# Mutating a minibinder against an Mth938-like domain-containing protein

The target was an Mth938-like domain-containing protein from Pseudomonadota.

Target sequence: MKYNLEQAPTIHTVHSFGWDSVRIGASLQLRSFIVTPDALYADWSAQVGVPLTSEDLAPLQKLGADIILIGTGPEQCLPDMAPFRAFVDRGQSIEFMSSTAACRTYNILAIEQRKVAAGIILPLGMKP

Starting minibinder sequence: SFERRAREYLEEVRGSDDFSEFYTLLKYAIKSGNLERYAPAFEDFSPEQQEIYRRVLSSPELREGFLEVFRQ

Here is the predicted structure of the unmutated complex.
Amino acid sequence: MKYNLEQAPTIHTVHSFGWDSVRIGASLQLRSFIVTPDALYADWSAQVGVPLTSEDLAPLQKLGADIILIGTGPEQCLPDMAPFRAFVDRGQSIEFMSSTAACRTYNILAIEQRKVAAGIILPLGMKP
Amino acid sequence: SFERRAREYLEEVRGSDDFSEFYTLLKYAIKSGNLERYAPAFEDFSPEQQEIYRRVLSSPELREGFLEVFRQ
């Protein structure tokens, strides 16, 4: 019998976070990153206080997830919608929140086996 | 009705970080067709938000009402 579909896949989830860092499994992220259950992209161009551009979003769009989460840093930042037209054109949902909220929401959706991708801008907060 | 009041609440608090986390989770939990599996995740929200979750869980009509709100 073929039972290879019964093996549970290992997925990338946020294990812990601090004000300037996020641990994805054994990997510590000190810069903005993109994560899906299947992959971690450790170097994302987006920065706190800089409006997101189409170039920042292109890697996220290419991943083909159903649900796109954007953690915008220490606080939620709701952007102009012009760079996000390509997501709408492909029927992809995109949601904006603080990076801390995005990490928590990503974990829940990833554990529930949703096709989610998160772009997380660091830092998560202010230096203590 | 509860549906109308809940819609008004969600629209009123749209744009806050607390709203975005709760709203996003509720939206995708409803769309999954398996809202009950998400119950542990909703325990960390405010009592008002937990009541919204419980009411949505118990009412197919309310779930459809929230899906319509989410499409807007």

All structures and effects on binding were computed with a model, not measured.

## 1. p.Glu21Asp

The mutation p.Glu21Asp gave a much lower predicted affinity than the starting design. Glu21, on the binder's second helix, had rested against target Ala101 and formed a salt bridge with target Arg104. With aspartate there, the binder could not be placed reliably. Aspartate keeps the charge but is a methylene shorter, which suggested that the carboxylate needed glutamate's reach. The starting design remained the running best.

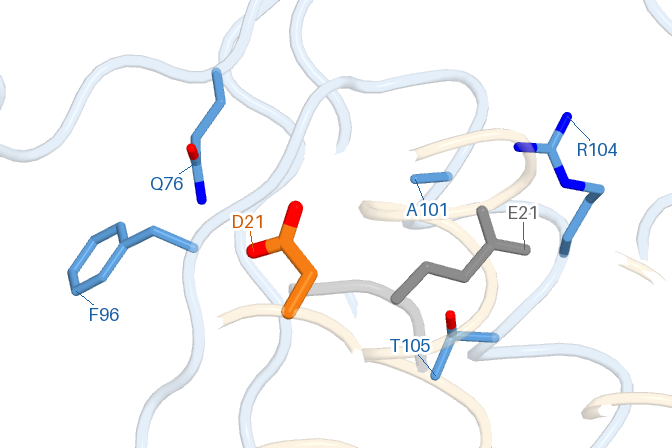
The p.Glu21Asp variant laid onto the earlier design's pose, with the old side chain in gray, the new one in orange and target residues, including Ala101, Arg104 and Thr105, in blue. Dashes in these pictures mark polar contacts in a single prediction; the text follows the consensus of the predictions, so the two can differ.

## 2. p.Arg37Glu

With p.Arg37Glu, predicted affinity was essentially unchanged. Arg37, on the binder's third helix, had lain against target Glu112 and formed a salt bridge with it. The new glutamate still touched that residue, now putting like charges together, while binder Leu25 gained a contact with target Thr105. Either the salt bridge contributed little or the extra packing offset its loss. The mutation was not kept.

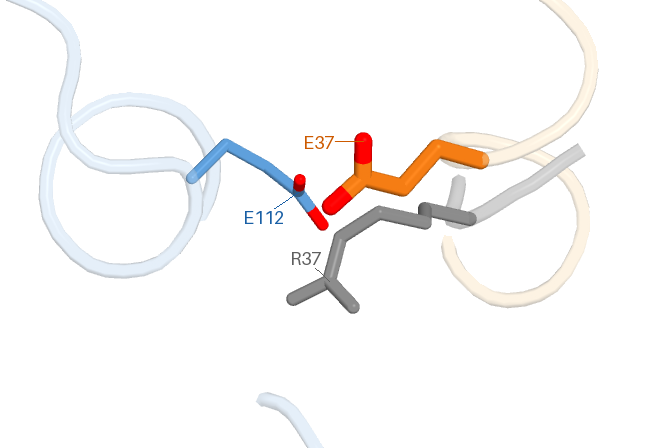
The p.Arg37Glu mutation beside target Glu112.

## 3. p.Tyr28Gln/p.Gln49Ala

The predicted effect of p.Tyr28Gln/p.Gln49Ala was positive. On the binder's second helix, Tyr28 had packed against target Ile67, Ser93 and Glu95, hydrogen bonding to the serine and the glutamate. Gln28 retained the Ile67 contact, the bond to Ser93 and a backbone hydrogen bond to target Arg114, but left Glu95 and met target Leu109. Elsewhere, binder Asp17 lost its packing and hydrogen bonds with target Ser98.

Position 49, on the binder's fourth helix, had no lasting contact before or after. A better fit of glutamine at 28 was therefore the likelier explanation, although the mutations were not separated. Both entered the running best.

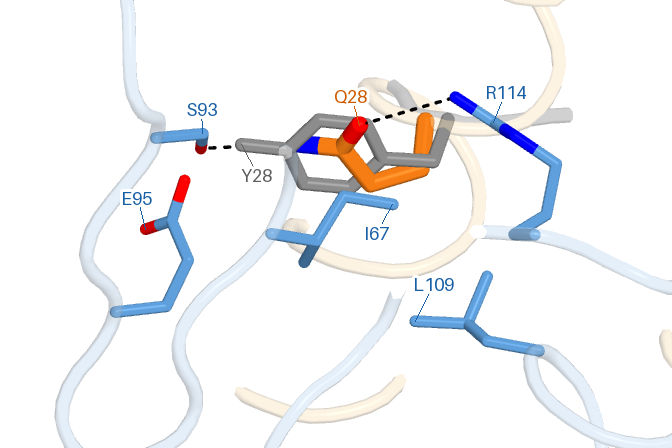
The p.Tyr28Gln mutation among target Ile67, Ser93, Glu95, Leu109 and Arg114.

## 4. p.Glu21Lys/p.Tyr38His

Combining p.Glu21Lys/p.Tyr38His had a strongly negative predicted effect, and the variant was dropped. Binder Glu21 had paired with target Arg104, while Tyr38, on the binder's third helix, had contacted target Ile108 and Glu112 and hydrogen bonded to target Arg114. No trustworthy complex emerged. Lysine would bring a positive charge toward Arg104, and histidine could not reach as far as the tyrosine hydroxyl, so either mutation might have been responsible.

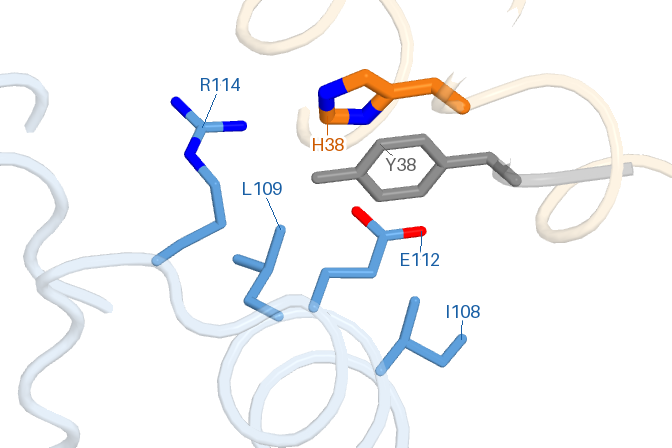
The p.Tyr38His mutation with target Ile108, Leu109, Glu112 and Arg114.

## 5. p.Glu21Met/p.Arg37Gln

Predicted affinity for p.Glu21Met/p.Arg37Gln was far lower than for the running best, which stayed in place. The mutations removed the binder charges that had paired with target Arg104 and Glu112, and the binding mode became uncertain. Since even a charge reversal at binder position 37 had been tolerated, suspicion fell mainly on Met21. Methionine offers roughly the length of glutamate but cannot form a salt bridge.

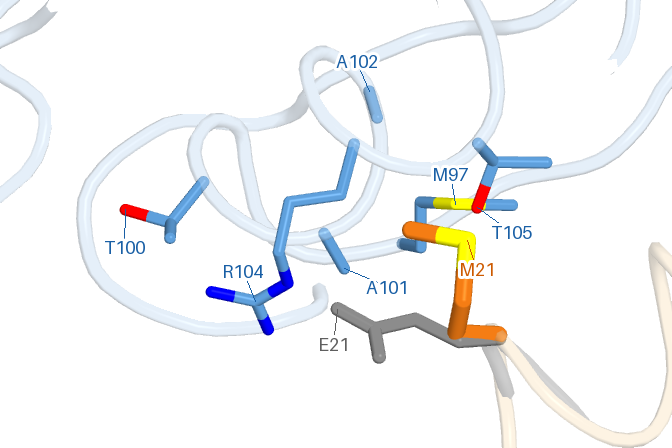
The p.Glu21Met mutation, superposed on the earlier design's pose, near target Met97, Ala101, Arg104 and Thr105.

## 6. p.Tyr23Gly/p.Lys27His

The variant p.Tyr23Gly/p.Lys27His showed a large negative predicted effect and was set aside. Both positions lay on the binder's second helix, where Tyr23 had only grazed target Glu95 and Lys27 had formed a salt bridge with it. The model found no convincing placement for the variant. Histidine, shorter and mostly neutral, would be a poor substitute in that ion pair, and glycine could have destabilized the helix. Their shares of the loss could not be distinguished.

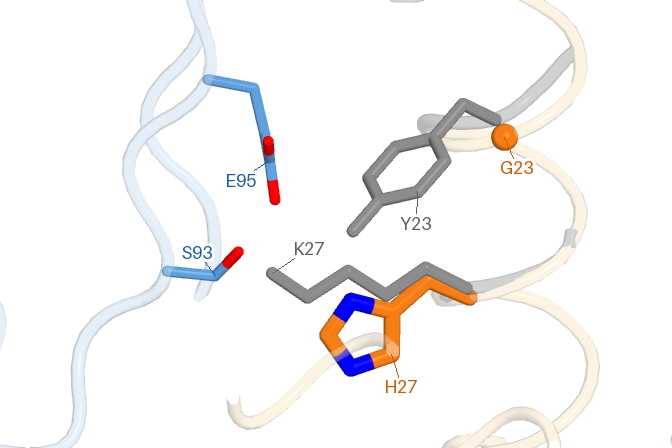
The p.Tyr23Gly/p.Lys27His mutations, laid onto the earlier design's pose, with target Ser93 and Glu95.

## 7. p.Lys31Asn/p.Tyr38Glu

For p.Lys31Asn/p.Tyr38Glu, predicted affinity was much lower, and neither mutation was retained. Binder Lys31 had made only a glancing contact with target Ser93, whereas binder Tyr38 had engaged target Ile108, Glu112 and Arg114. The new geometry was too uncertain to interpret. Glu38 seemed the more probable cause, because it replaced an aromatic ring with a negative charge near target Glu112.

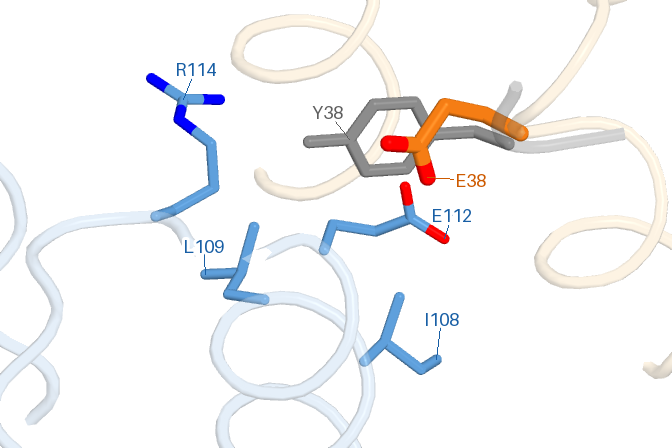
The p.Tyr38Glu mutation alongside target Ile108, Leu109, Glu112 and Arg114.

## 8. p.Gln28Tyr/p.Tyr38Ala

A sharply negative predicted effect followed p.Gln28Tyr/p.Tyr38Ala. The binder exchanged the glutamine lying against target Ile67 and Leu109 for its original tyrosine, and lost the ring and hydroxyl at position 38 that had reached target Ile108, Glu112 and Arg114. It no longer adopted a well-defined position on the target. The reversion may have cost something, but the starting design had accommodated Tyr28, so Ala38 probably did more of the damage. The running best was unchanged.

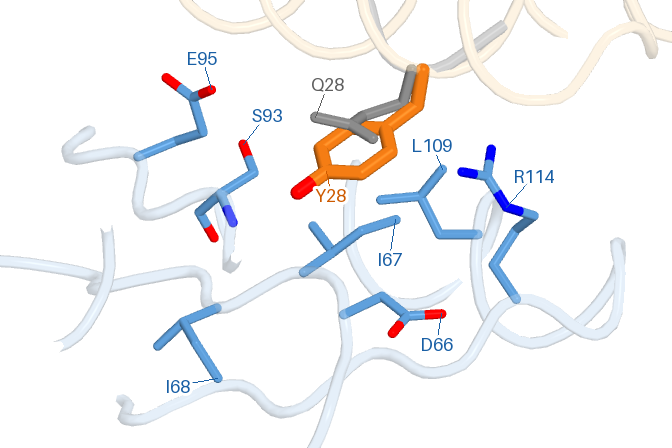
The p.Gln28Tyr mutation, overlaid on the earlier design's pose, with target residues including Ile67, Ser93, Glu95, Leu109 and Arg114.

## 9. p.Ser20Met/p.Glu48Ala

With p.Ser20Met/p.Glu48Ala, predicted affinity was higher. Ser20, on the binder's second helix, had hydrogen bonded to target Gln76. Methionine gave up that bond and lightly brushed target Gln76, Glu95, Phe96 and Met97. Position 48, on the binder's fourth helix, made no persistent contact in either form.

These light contacts did not clearly explain the gain. Methionine may have covered more nonpolar surface, or removing the charge at 48 may have helped indirectly. Both mutations were carried forward.

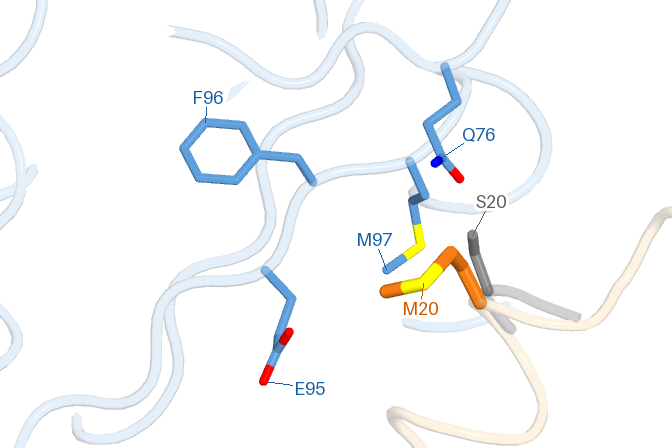
The p.Ser20Met mutation near target Gln76, Glu95, Phe96 and Met97.

## 10. p.Pro40Lys

The predicted effect of p.Pro40Lys was about neutral. Neither proline nor lysine at this site on the binder's third helix engaged the target consistently. Replacing a proline frees the backbone and can alter a helix, but any such change apparently mattered little here. The running best kept its proline.

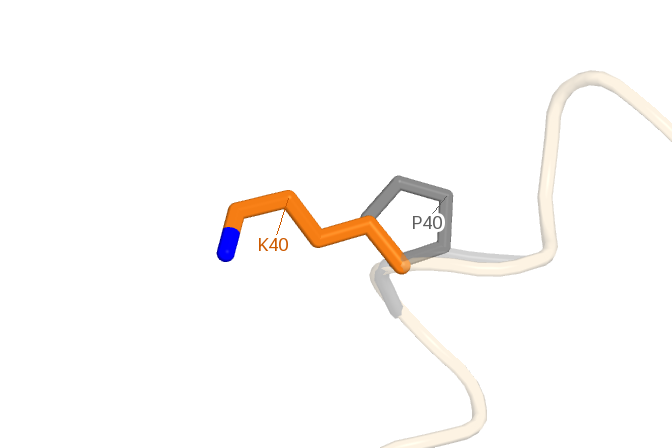
The p.Pro40Lys mutation, with no target residue close enough to be drawn.

## 11. p.Arg5Leu

Introducing p.Arg5Leu left predicted affinity about where it had been. The position lay on the binder's first helix, and neither side chain held a contact with the target. That probably explained why exchanging a charged residue for a hydrophobic one made so little difference. The mutation was not adopted.

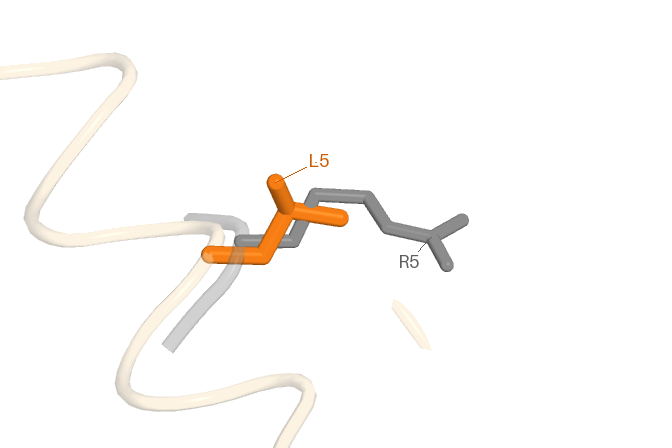
The p.Arg5Leu mutation, with no target residue within drawing distance.

## 12. p.Gln28Arg

Predicted affinity was far lower with p.Gln28Arg. Binder Gln28 had fitted against target Ile67 and Leu109, with a hydrogen bond to target Ser93 and a backbone hydrogen bond to target Arg114. The arginine variant yielded no dependable arrangement. This site had accepted glutamine and tyrosine, both neutral, so a long cationic side chain plausibly sat badly between the hydrophobic residues and target Arg114. Gln28 stayed.

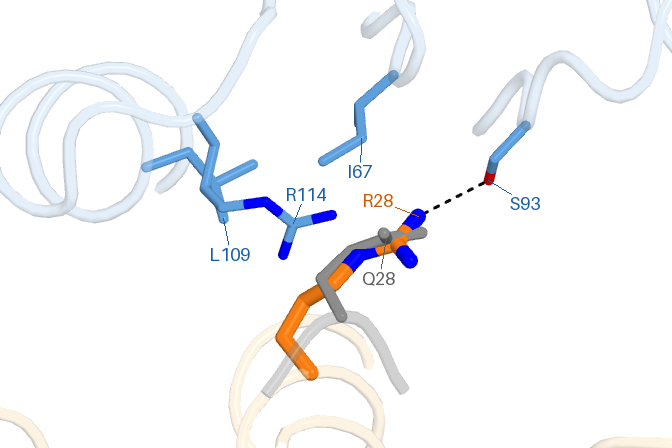
The p.Gln28Arg mutation among target Ile67, Ser93, Leu109 and Arg114.

## 13. p.Glu21Asn/p.Tyr38His

The pair p.Glu21Asn/p.Tyr38His had a heavily negative predicted effect and was discarded. The model could not settle how this variant met the target. Asparagine lacked both the charge and the length with which binder Glu21 had reached target Arg104, and histidine was unlikely to reproduce the bond from binder Tyr38 to target Arg114. His38 had again been accompanied by a mutation at 21, so its own cost remained unknown.

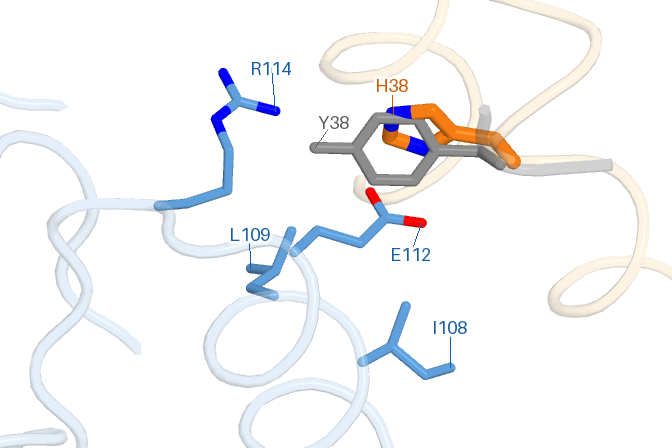
The p.Tyr38His mutation in this variant, with target Ile108, Leu109, Glu112 and Arg114.

## 14. p.Ala41Trp

The mutation p.Ala41Trp gave a higher predicted affinity. Ala41, on the binder's third helix, had contacted only target Ile108. Tryptophan spread across Ile108, Ile111 and Glu112 of the target helix and hydrogen bonded to Glu112. The indole appeared well suited to this patch, offering a broad nonpolar face to the isoleucines along with a hydrogen bond donor.

Other contacts shifted too: binder Met20 now packed against target Met97, and binder Tyr38 lost its contact with target Ile108. This variant became the running best.

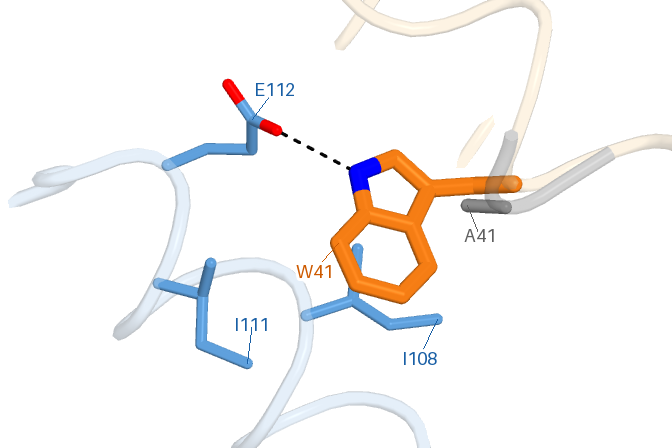
The p.Ala41Trp mutation beside target Ile108, Ile111 and Glu112.

## 15. p.Tyr38Val

On its own, p.Tyr38Val produced a large negative predicted effect. Binder Tyr38 had leaned on target Glu112 and hydrogen bonded to target Arg114, whereas valine scarcely reached Glu112 and made no such bond. The loss extended to its neighbours, as binder Arg37 stopped packing against Glu112 and binder Trp41 lost both its contact with target Ile111 and its hydrogen bond to Glu112.

Tyrosine thus seemed to help seat the third helix as a whole, a reading consistent with the paired variants carrying histidine, glutamate or alanine there. The running best retained Tyr38.

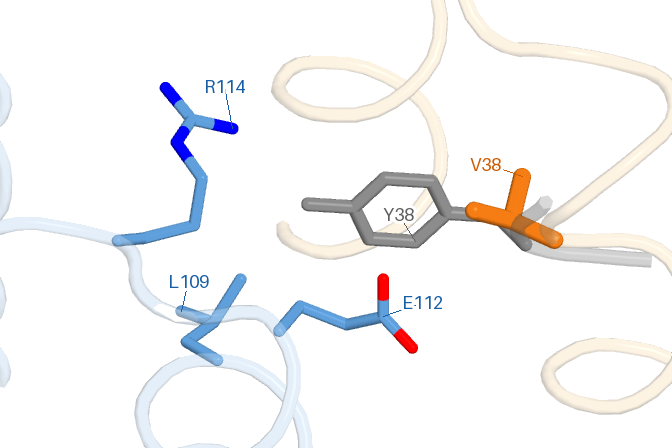
The p.Tyr38Val mutation with target Leu109, Glu112 and Arg114.

## 16. p.Leu25Ala/p.Ser32Gln

The variant p.Leu25Ala/p.Ser32Gln came out much lower in predicted affinity and was not carried forward. On the binder's second helix, Leu25 had nestled against target Thr105, Ile108 and Leu109, while Ser32 had just skimmed target Arg114. No reliable complex was obtained. Alanine probably left a gap over that largely hydrophobic patch, though a contribution from the bulkier Gln32 could not be excluded.

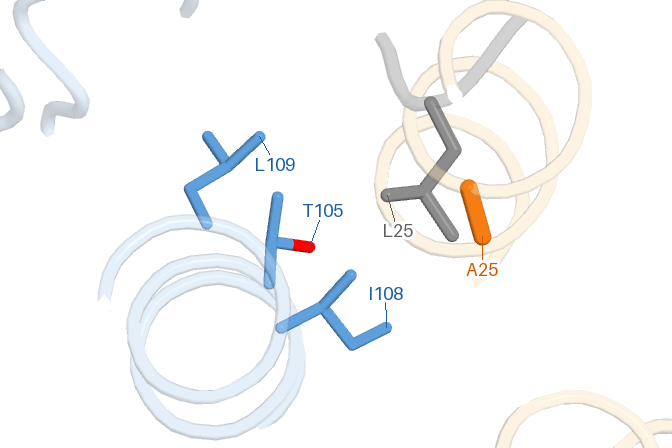
The p.Leu25Ala mutation facing target Thr105, Ile108 and Leu109.

## 17. p.Leu25Tyr

For p.Leu25Tyr, the predicted effect was strongly negative. Where binder Leu25 had fitted against target Thr105, Ile108 and Leu109, tyrosine left the binder's placement unresolved. Its rigid ring and polar hydroxyl were presumably too much for that space. Together with the alanine-containing variant, this suggested a preference for a medium-sized aliphatic side chain, and leucine was kept.

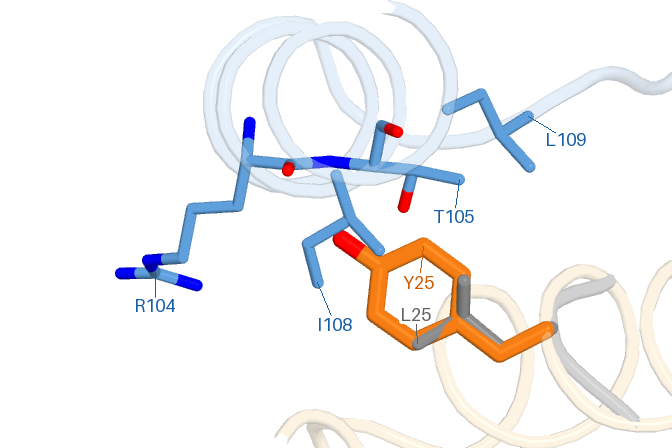
The p.Leu25Tyr variant, laid onto the earlier design's pose, with target Arg104, Thr105, Ile108 and Leu109.

## The overall best design

The best design was variant 14, which carried p.Ser20Met/p.Tyr28Gln/p.Ala41Trp/p.Glu48Ala/p.Gln49Ala relative to the start. Its predicted affinity was far higher than that of the starting design, and its interface was modelled with confidence.

Final sequence: SFERRAREYLEEVRGSDDFMEFYTLLKQAIKSGNLERYAPWFEDFSPAAQEIYRRVLSSPELREGFLEVFRQ

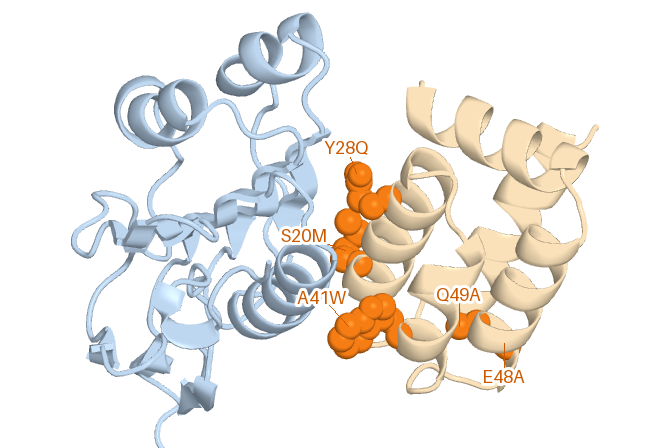
The whole final complex, with the target in pale blue, the binder in pale orange and the side chains that differ from the start as orange spheres.

## What the predictions favored

The binder's second and third helices carried the modelled interface. On the second, the predictions favored glutamate at 21, with both the charge and the reach to meet target Arg104, and leucine at 25 against target Thr105, Ile108 and Leu109. At 28 they favored a neutral polar side chain, with the final glutamine hydrogen bonding to target Ser93 and Arg114, and at 20 a flexible nonpolar methionine against target Met97, although each arrived with a second mutation. Binder Lys27, never mutated alone, supplied a positive charge for target Glu95. Binder Thr24, never mutated at all, packed against target Glu95, Met97 and Thr105.

On the third helix, the preference was for large aromatics able to form hydrogen bonds: tyrosine at 38 for target Glu112 and Arg114, and tryptophan at 41 for target Ile108, Ile111 and Glu112. Binder positions 5, 37 and 40 tolerated the single mutations tried.

The predictions argued most directly against shortening binder Glu21 and against tyrosine at 25, arginine at 28 or valine at 38. With less certainty, the paired variants also argued against neutralizing or reversing the charge at 21, trimming Leu25, putting other smaller residues at 38, or combining glycine at 23 with histidine at 27.